Biochemist: The target is an RNase A-like domain-containing protein from Bacillaceae, or possibly one domain of it.

Its sequence is: MNEVKDASLNRIKKVEGGVVEKGAKGIDAADPDLIRKIDVDFLDRMEAAGGHTLDRHVSKTNEELIKRSIQEDVEAATTFTNKQIAIKAIQENLRKNADDIAKWLNESDAGRKIFDVSHNHPIGKGVLRDKKYVVYNLTNSRRAVKNGCHR

The starting design, a 68-residue minibinder, is: SEEEEEMEMIMLGIMIRMGNTEELKTIKAYVEQEAEKYAEKNPERAARYRRLLAEVEKRLAELAAENQ

Here is the predicted structure of the unmutated complex.
Amino acid sequence: MNEVKDASLNRIKKVEGGVVEKGAKGIDAADPDLIRKIDVDFLDRMEAAGGHTLDRHVSKTNEELIKRSIQEDVEAATTFTNKQIAIKAIQENLRKNADDIAKWLNESDAGRKIFDVSHNHPIGKGVLRDKKYVVYNLTNSRRAVKNGCHR
Amino acid sequence: SEEEEEMEMIMLGIMIRMGNTEELKTIKAYVEQEAEKYAEKNPERAARYRRLLAEVEKRLAELAAENQ
């Protein structure tokens, strides 16, 4: 118990400030209004800065999703319909969670966090291993551990 | 552009906190390149990228320790 619990708590505790920090991203304080203003063209440019990791998570076939579920030993494997839909889903997530994201960024000890949004339209699809790889419509986006790469 | 700079810093902050090891390595290369690019013409902006670089390195070390 202590090692498993301590690993999770150690990740939180390892977010150190040797000095009191106002936001861990190099600005004094994150402004939720700026987060709401982030548009799709800006996100497309930032995707390049992050190494185009969305390419692994867009336009995958059912067969590719099944292979990923097996290789990564995960119940669900998902894909966005395409890159444009993925970027718009990210923008909607940022807009809807802007206040919470700003608070999270301004906490010096904050680790990873999940920001969910339900969209009122499909954004992709997934397969469910334990349901014989039935295909389902993806209508929820997440921004968390494995969300950028695995969801 | 002052707004674009702020939006970039916000997005990099999000990406660093949420990234896995491979994403963080890519972000590290980016912020190193940007810090060097601005070192003479905008030292204040270069310092912001170097602060983000320190944060990326901290996250990479934390993830490496978790794999022990």
């Amino acid at each position: 118990m202590n090692e498993v619990k301590d690993a999770s708590l150690n990740r939180i505790k390892k977010v150190e400030g040797g000095v009191v920090e106002k936001g861990a991203k190099g600005i004094d304080a994150a402004d939720p209004d700026l987060i709401r203003k982030i548009d799709v063209d800006f996100l497309d440019r930032m995707e390049a800065a992050g190494g185009h990791t969305l390419d692994r998570h867009v336009s995958k076939t059912n067969e590719e999703l099944i292979k990923r579920s097996i290789q990564e030993d995960v119940e669900a494997a998902t894909t966005f319909t395409n890159k444009q839909i993925a970027i718009k889903a990210i923008q909607e997530n940022l807009r809807k969670n802007a206040d919470d994201i700003a608070k999270w960024l301004n906490e010096s000890d904050a680790g990873r966090k999940i920001f969910d949004v339900s969209h009122n339209h499909p954004i992709g699809k997934g397969v469910l291993r334990d349901k014989k790889y039935v295909v389902y419509n993806l209508t929820n986006s997440r921004r968390a551990v494995k969300n950028g790469c695995h969801r | 552009s002052e707004e674009e700079e702020e939006m970039e810093m916000i997005m990099l902050g999000i990406m660093i906190r949420m990234g896995n090891t491979e994403e963080l390595k890519t972000i590290k290369a980016y912020v190193e390149q940007e810090a060097e690019k601005y070192a003479e013409k905008n030292p204040e902006r270069a310092a912001r990228y170097r602060r983000l670089l320190a944060e990326v390195e901290k996250r990479l070390a934390e993830l490496a320790a978790e794999n022990q």

Where does it sit?

Structural biologist: Its first two helices lie against a largely hydrophobic surface that includes the target's Leu34, Phe42, Met46, Trp104 and Leu105, with the third helix at the margin. All structures and effects here are model predictions, untested by experiment. Each trial is compared with the reference, the best design so far.

Biochemist: The first trial pairs G13R and M18Q in helix 1. The binder's Gly13 grazes the target's Leu105, and Met18 rests on the target's Trp104, Arg143 and Ala144. Would these swaps make a poorer binder?

Structural biologist: Yes, a far poorer one by prediction. No reliable pose emerges, so new contacts can't be read, and either swap could be responsible. The starting design remains the reference.

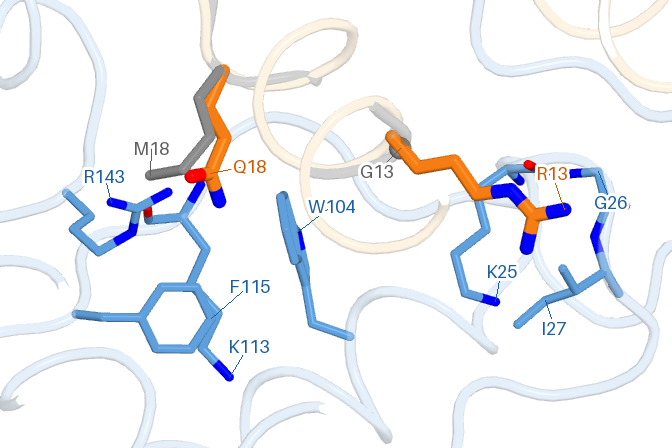
G13R and M18Q near the target's Leu105-neighbouring Trp104 and Arg143, with old side chains gray, new ones orange and target residues blue. Here and below, any dashes link polar atoms that lie close in one sampled model; a bond that most other predictions lack is treated as absent in the text.

Biochemist: Take M18Q alone, replacing the methionine on the target's Trp104. Is the interaction likely to be reinforced?

Structural biologist: No, likely badly undermined, again without a credible pose. In this background, a polar amide apparently can't replace methionine's hydrophobic contact.

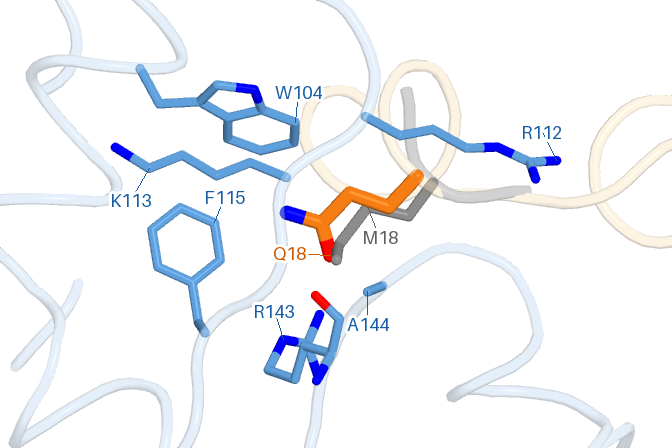
M18Q among the target's Trp104, Arg143 and Ala144.

Biochemist: Next are I10T and R17E. The binder's Ile10 touches the target's Ile27 and Ile35. Arg17 lies against the target's Trp104 and Leu105 and hydrogen-bonds to their backbone and that of Glu107. Does the pair disrupt association?

Structural biologist: Yes, severely in the model. Thr10 keeps only Ile35, while Glu17 retains Trp104 and forms a salt bridge with the target's Lys25. The pose shifts and other helix 1 contacts go. Glutamate can't donate hydrogen bonds to backbone carbonyls, which may matter, but the smaller, polar threonine could too.

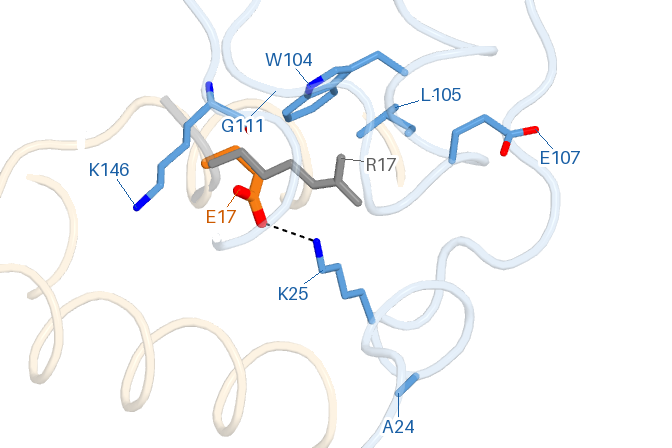
R17E with the target's Lys25, Trp104, Leu105 and Glu107.

Biochemist: Suppose E3I and R51Y were present. The binder's Glu3 touches the target's Leu34 and forms a salt bridge with Lys37, while Arg51, in helix 3, skims the target's Glu21 and Gly26. A poorer binder?

Structural biologist: Yes, predicted to be much poorer. The binder docks differently, with Ile3 making no lasting contact and Tyr51 on the target's Met46 and Ala49. Losing the salt bridge or gaining a competing aromatic contact might explain it.

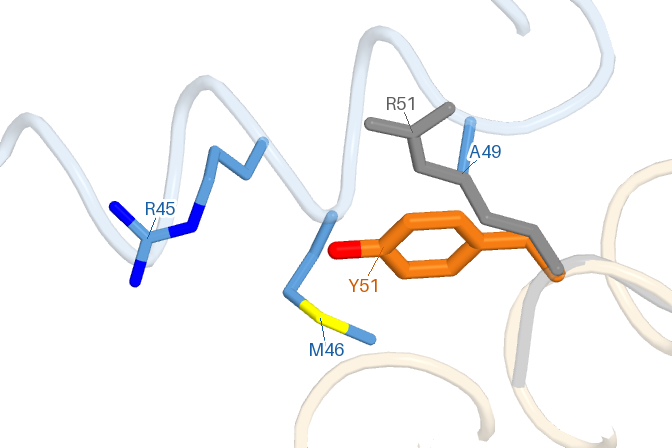
R51Y near the target's Met46 and Ala49, with the old binder overlaid on the new pose.

Biochemist: The binder's Glu4 only brushes the target's Phe42 and Arg45. Is E4F likely to reinforce the interaction?

Structural biologist: No, likely greatly undermined, with no dependable pose. Such faint contacts don't explain so large an effect.

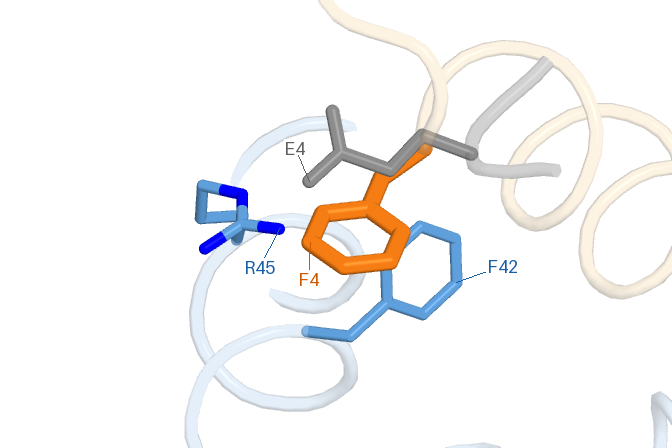
E4F beside the target's Phe42 and Arg45.

Biochemist: Now M18Q, at the target's Trp104, comes with E32Q, at a helix 2 position with no regular target contact. Is association disrupted?

Structural biologist: Yes, heavily, and the model finds no convincing placement. M18Q did that alone, so we learn only that E32Q doesn't rescue it.

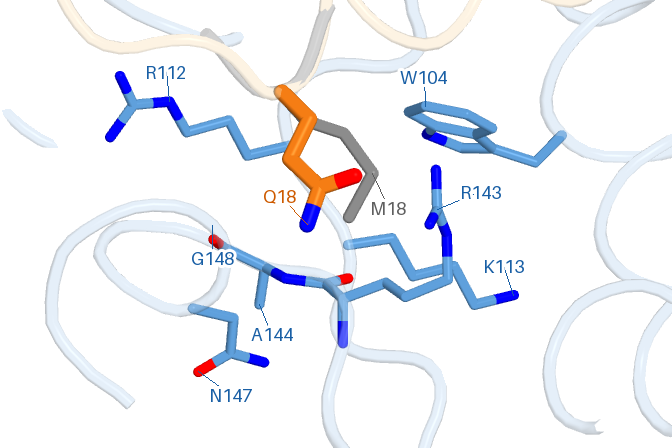
M18Q with the target's Trp104, Arg112 and Lys113.

Biochemist: The binder's Lys58, in helix 3, leans on the target's Val15. Would K58I give a poorer binder?

Structural biologist: Yes, far poorer in the prediction, with no trustworthy pose. Isoleucine would seem to suit valine, so the contact doesn't account for this. The reference is still the starting design.

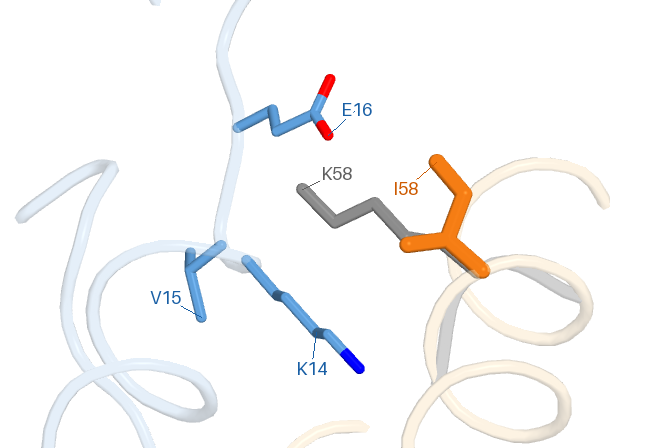
K58I near the target's Lys14, Val15 and Glu16.

Biochemist: Consider G13M with E55L. The binder's Gly13 hardly reaches the target's Leu105, and Glu55, in helix 3, grazes the target's Ala24 and Lys25. Is the interaction likely to be reinforced?

Structural biologist: Yes, likely reinforced, and both swaps enter the reference. Met13 and Leu55 each settle against Lys25, plausibly covering the hydrocarbon part of its side chain. Methionine also favors a helix more than glycine does. Their contributions can't be separated.

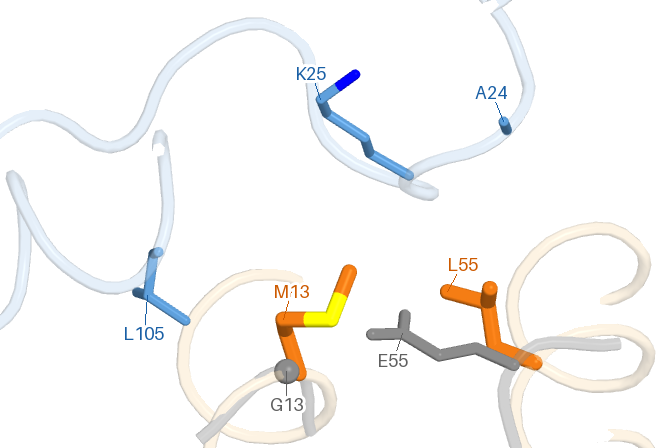
G13M and E55L around the target's Ala24, Lys25 and Leu105.

Biochemist: Then M13L and I14L. The binder's Met13 touches the target's Lys25, and Ile14 sits against the target's Ile101, Trp104 and Leu105. Do they disrupt association?

Structural biologist: No, predicted association is essentially unaffected, so the reference stands. Leu13 adds the target's Ile27 and Leu105, while Leu14 gives up Leu105. The patch seems to tolerate this exchange of similar hydrophobic groups.

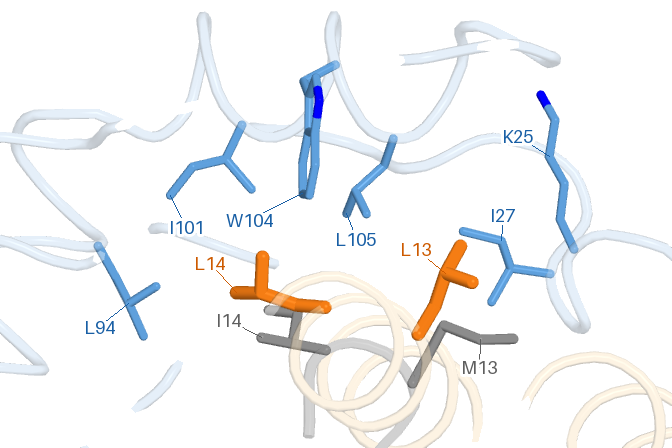
M13L and I14L against the target's Lys25, Ile27, Ile101, Trp104 and Leu105.

Biochemist: Suppose we had E6I and R17S. The binder's Glu6 rests on the target's Leu34, and Arg17 holds the target's backbone at Trp104, Leu105 and Glu107. A poorer binder?

Structural biologist: Yes, a much poorer one is predicted, with no settled pose. Serine is probably too short to replace arginine's bonds and packing, though E6I may contribute.

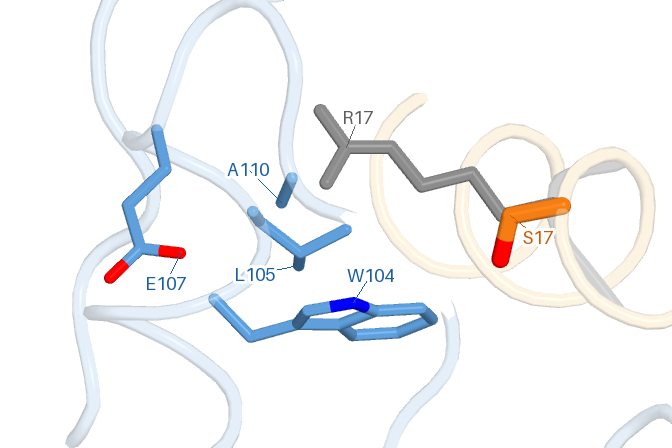
R17S near the target's Trp104, Leu105 and Glu107.

Biochemist: In helix 2, the binder's Thr26 lies over the target's Gly50 and Gly51. Is T26H likely to reinforce the interaction?

Structural biologist: Yes, likely reinforced, and it joins the reference. His26 covers the same glycines, and the binder's Met13 gains the target's Ile27. Glycines leave the backbone exposed, and a flat ring may fit it better than branched threonine.

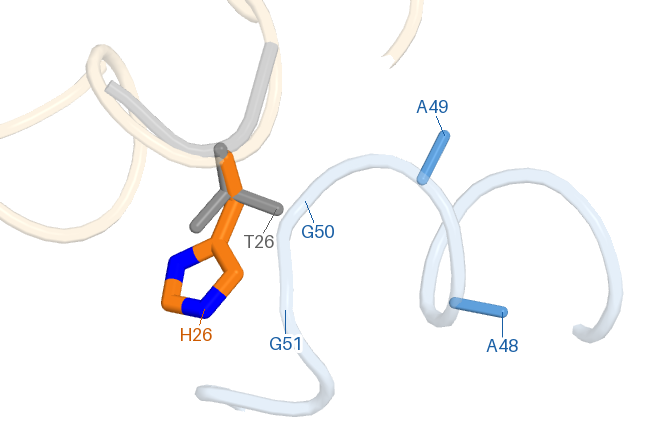
T26H over the target's Gly50 and Gly51.

Biochemist: What about E23R with L55D? The binder's Glu23 touches and hydrogen-bonds to the target's Thr53, while Leu55 now only skims the target's Lys25. Is association disrupted?

Structural biologist: Yes, drastically in the model, leaving no reliable pose. Arginine can't accept a hydrogen bond as glutamate does, and aspartate is a poor helix former, so either could be the cause.

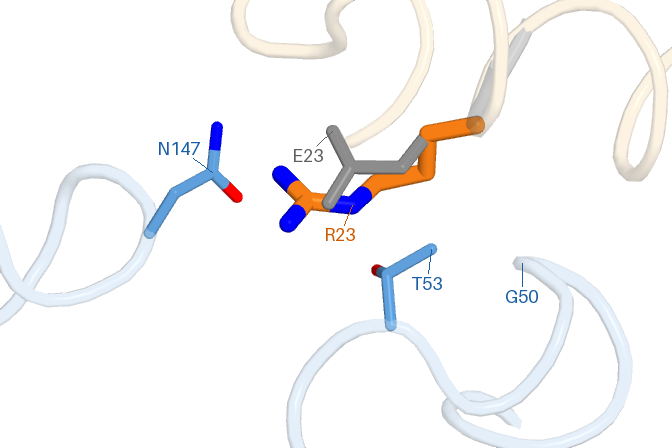
E23R near the target's Gly50 and Thr53.

Biochemist: Now E6I comes with R17L, again replacing the binder's contacts with the target's Leu34 and with the backbone around Trp104. Would that bind more poorly?

Structural biologist: Yes, far more poorly by prediction. In a different pose, Ile6 meets the target's Ala30 and Leu34, and Leu17 moves to the target's Phe115. Leucine's side chain has no hydrogen-bond donor, which may unseat the helix, but E6I remains a confounder.

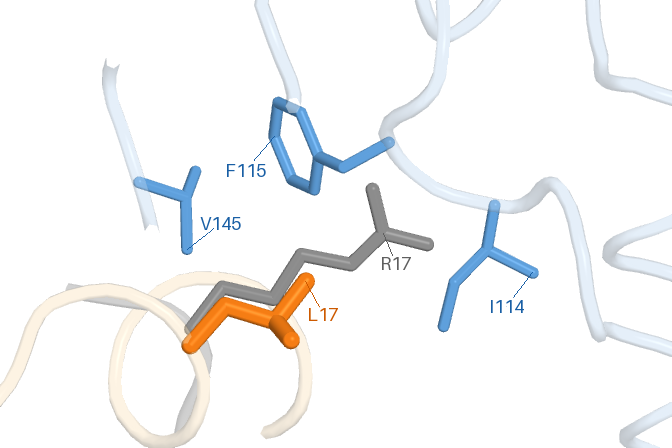
R17L by the target's Phe115, with the old binder overlaid on the new pose.

Biochemist: Take M7V and R51I. The binder's Met7 nestles against the target's Leu34, Ile38 and Phe42, and Arg51 just reaches the target's Ala24. Is the interaction likely to be reinforced?

Structural biologist: No, likely undermined. The pose shifts, with Val7 keeping those partners and Ile51 touching the target's Gly23. Valine may fill the space less well, though the contacts don't single out either swap.

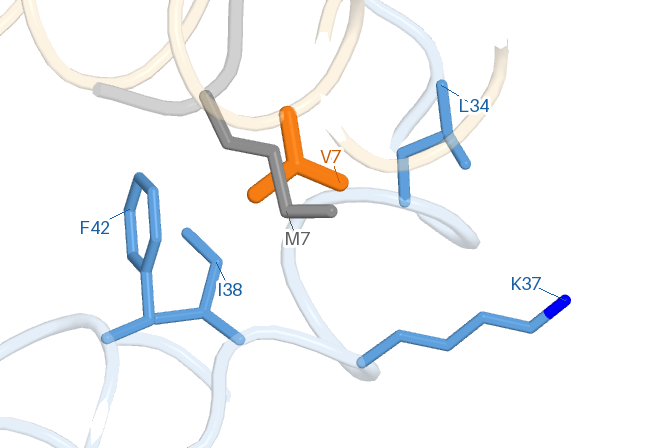
M7V with the target's Leu34, Ile38 and Phe42.

Biochemist: Next, E22A and H26T. The binder's Glu22 touches the target's Thr53 and forms a salt bridge with Arg56, and His26 covers the target's Gly50 and Gly51. Do they disrupt association?

Structural biologist: Yes, predicted association weakens. Ala22 has no lasting contact and Thr26 keeps only Gly50, although the binder's Met9 gains the target's Ile27. Undoing T26H probably costs something, and the lost salt bridge may add to it.

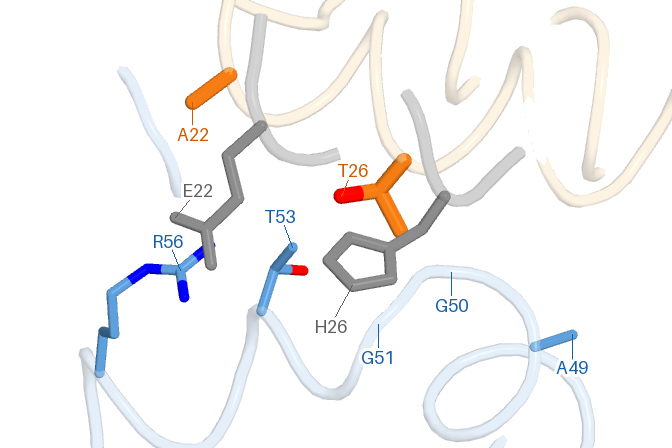
E22A and H26T near the target's Gly50, Gly51, Thr53 and Arg56.

Biochemist: Suppose M7I alone were present, at the target's Leu34, Ile38 and Phe42. A poorer binder?

Structural biologist: No, predicted to be about as good, and the reference is unchanged. Ile7 keeps those partners despite a shifted pose, suggesting that a branched side chain of methionine's size fits.

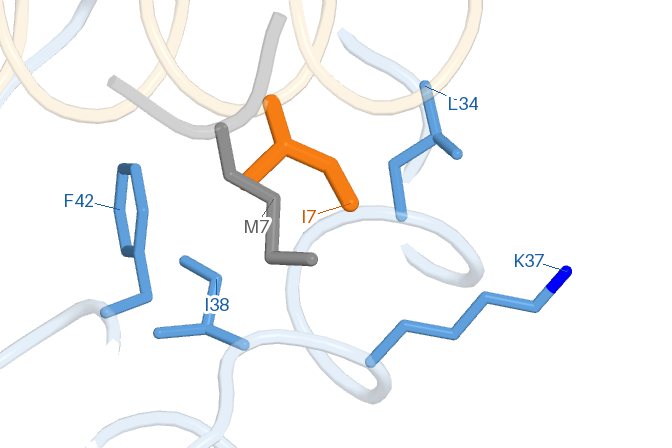
M7I against the target's Leu34, Ile38 and Phe42.

Biochemist: Now M11Y with M18Q. The binder's Met11 lies on the target's Phe42, Leu43 and Met46, and Met18 currently touches the target's Trp104, Arg112 and Lys113. Is the interaction likely to be reinforced?

Structural biologist: Yes, likely reinforced, and both enter the reference. Tyr11 keeps the same partners. Gln18 stays on Trp104, hydrogen-bonds to Lys113's backbone, and uses its own backbone to bond with Arg112. The binder's Met15 moves from the target's Met46 to Ala49, and the binder's Ile27 gains a backbone-to-backbone hydrogen bond with Ala49, while Met7 loses the target's Leu34.

M18Q was very costly in the starting design, so context evidently matters. Tyr11 or the earlier swaps may position glutamine to make these bonds, but neither new swap is isolated here.

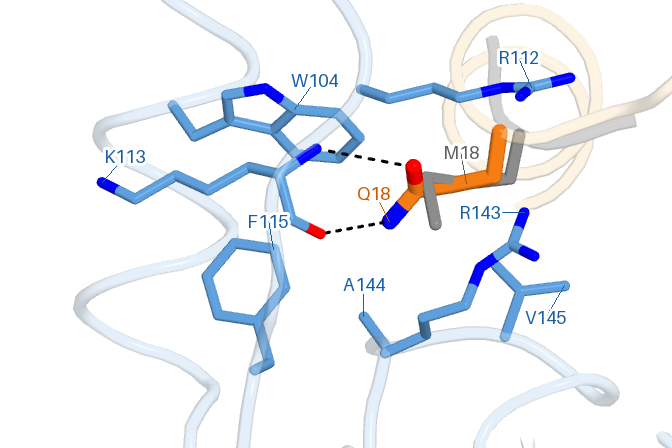
M18Q among the target's Trp104, Arg112 and Lys113.

Biochemist: Then R17Y and Q18E. The binder's Arg17 holds the target's backbone around Trp104, and Gln18 bonds with the target's Arg112 and Lys113. Is association disrupted?

Structural biologist: No, it is about unaffected in the model, and the reference stays. The pose shifts. Tyr17 keeps the target's Trp104 and Leu105, adds Lys25, Val145 and Asn147, and hydrogen-bonds to the backbones of Lys25 and Lys146. Glu18 forms a salt bridge with the target's Arg143. These contacts seem to offset those lost. Like arginine, tyrosine combines bulk with a hydrogen-bond donor.

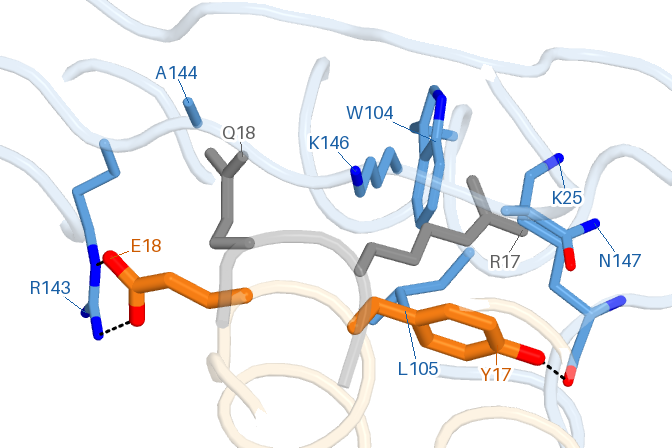
R17Y and Q18E with the target's Lys25, Trp104, Arg143 and Lys146.

Biochemist: Suppose E8F and M13Q were present. The binder's Glu8 rests on the target's Phe42 and Met46, and Met13 now touches the target's Leu105. A poorer binder?

Structural biologist: Yes, far poorer by prediction. Phe8 keeps the same partners, but Gln13 only grazes the target's Asp28 and Leu105. The pose shifts, and although the binder's Met7 and Tyr11 gain contacts, Met15 and Ile27 lose the target's Ala49. Either polarity at 13 or bulk at 8 might be responsible.

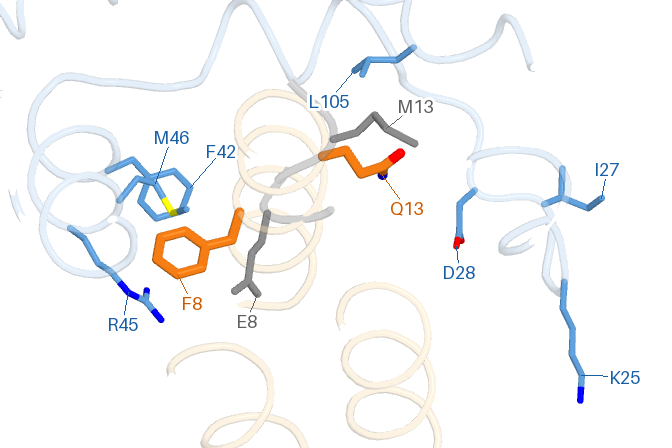
E8F and M13Q near the target's Phe42, Met46, Asp28 and Leu105.

Biochemist: Which design is best overall?

Structural biologist: The one carrying M11Y, G13M, M18Q, T26H and E55L. Its predicted binding is far better than the start's, with a confidently modelled interface.

Its sequence is: SEEEEEMEMIYLMIMIRQGNTEELKHIKAYVEQEAEKYAEKNPERAARYRRLLALVEKRLAELAAENQ

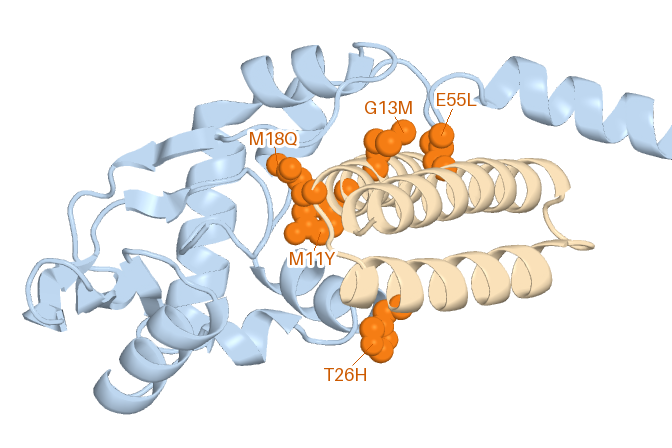
The final complex, with the target pale blue, the binder pale orange and side chains that differ from the start as orange spheres.

Biochemist: So what does this target want from a binder?

Structural biologist: The predictions favor a hydrophobic face on helix 1: methionine or isoleucine at 7 and tyrosine at 11 against the target's Phe42, isoleucine at 10, and methionine or leucine at 13 with isoleucine or leucine at 14 near the target's Leu105. Binder position 17 seems to need a large hydrogen-bond donor, arginine or, alongside Glu18, tyrosine. Glutamine at 18 is favored only in the later background with Tyr11.

In helix 2, they favor histidine at 26 over the target's glycines, and retaining Glu22 and Glu23 by the target's Thr53 and Arg56. Leu55 is favored together with Met13.

They disfavor E4F and K58I outright, so adding hydrophobic residues at the margins is risky. On evidence from paired swaps only, they also suggest avoiding polar residues at binder positions 10 and 13, glutamate, serine or leucine at 17, and loss of Glu3's salt bridge to the target's Lys37.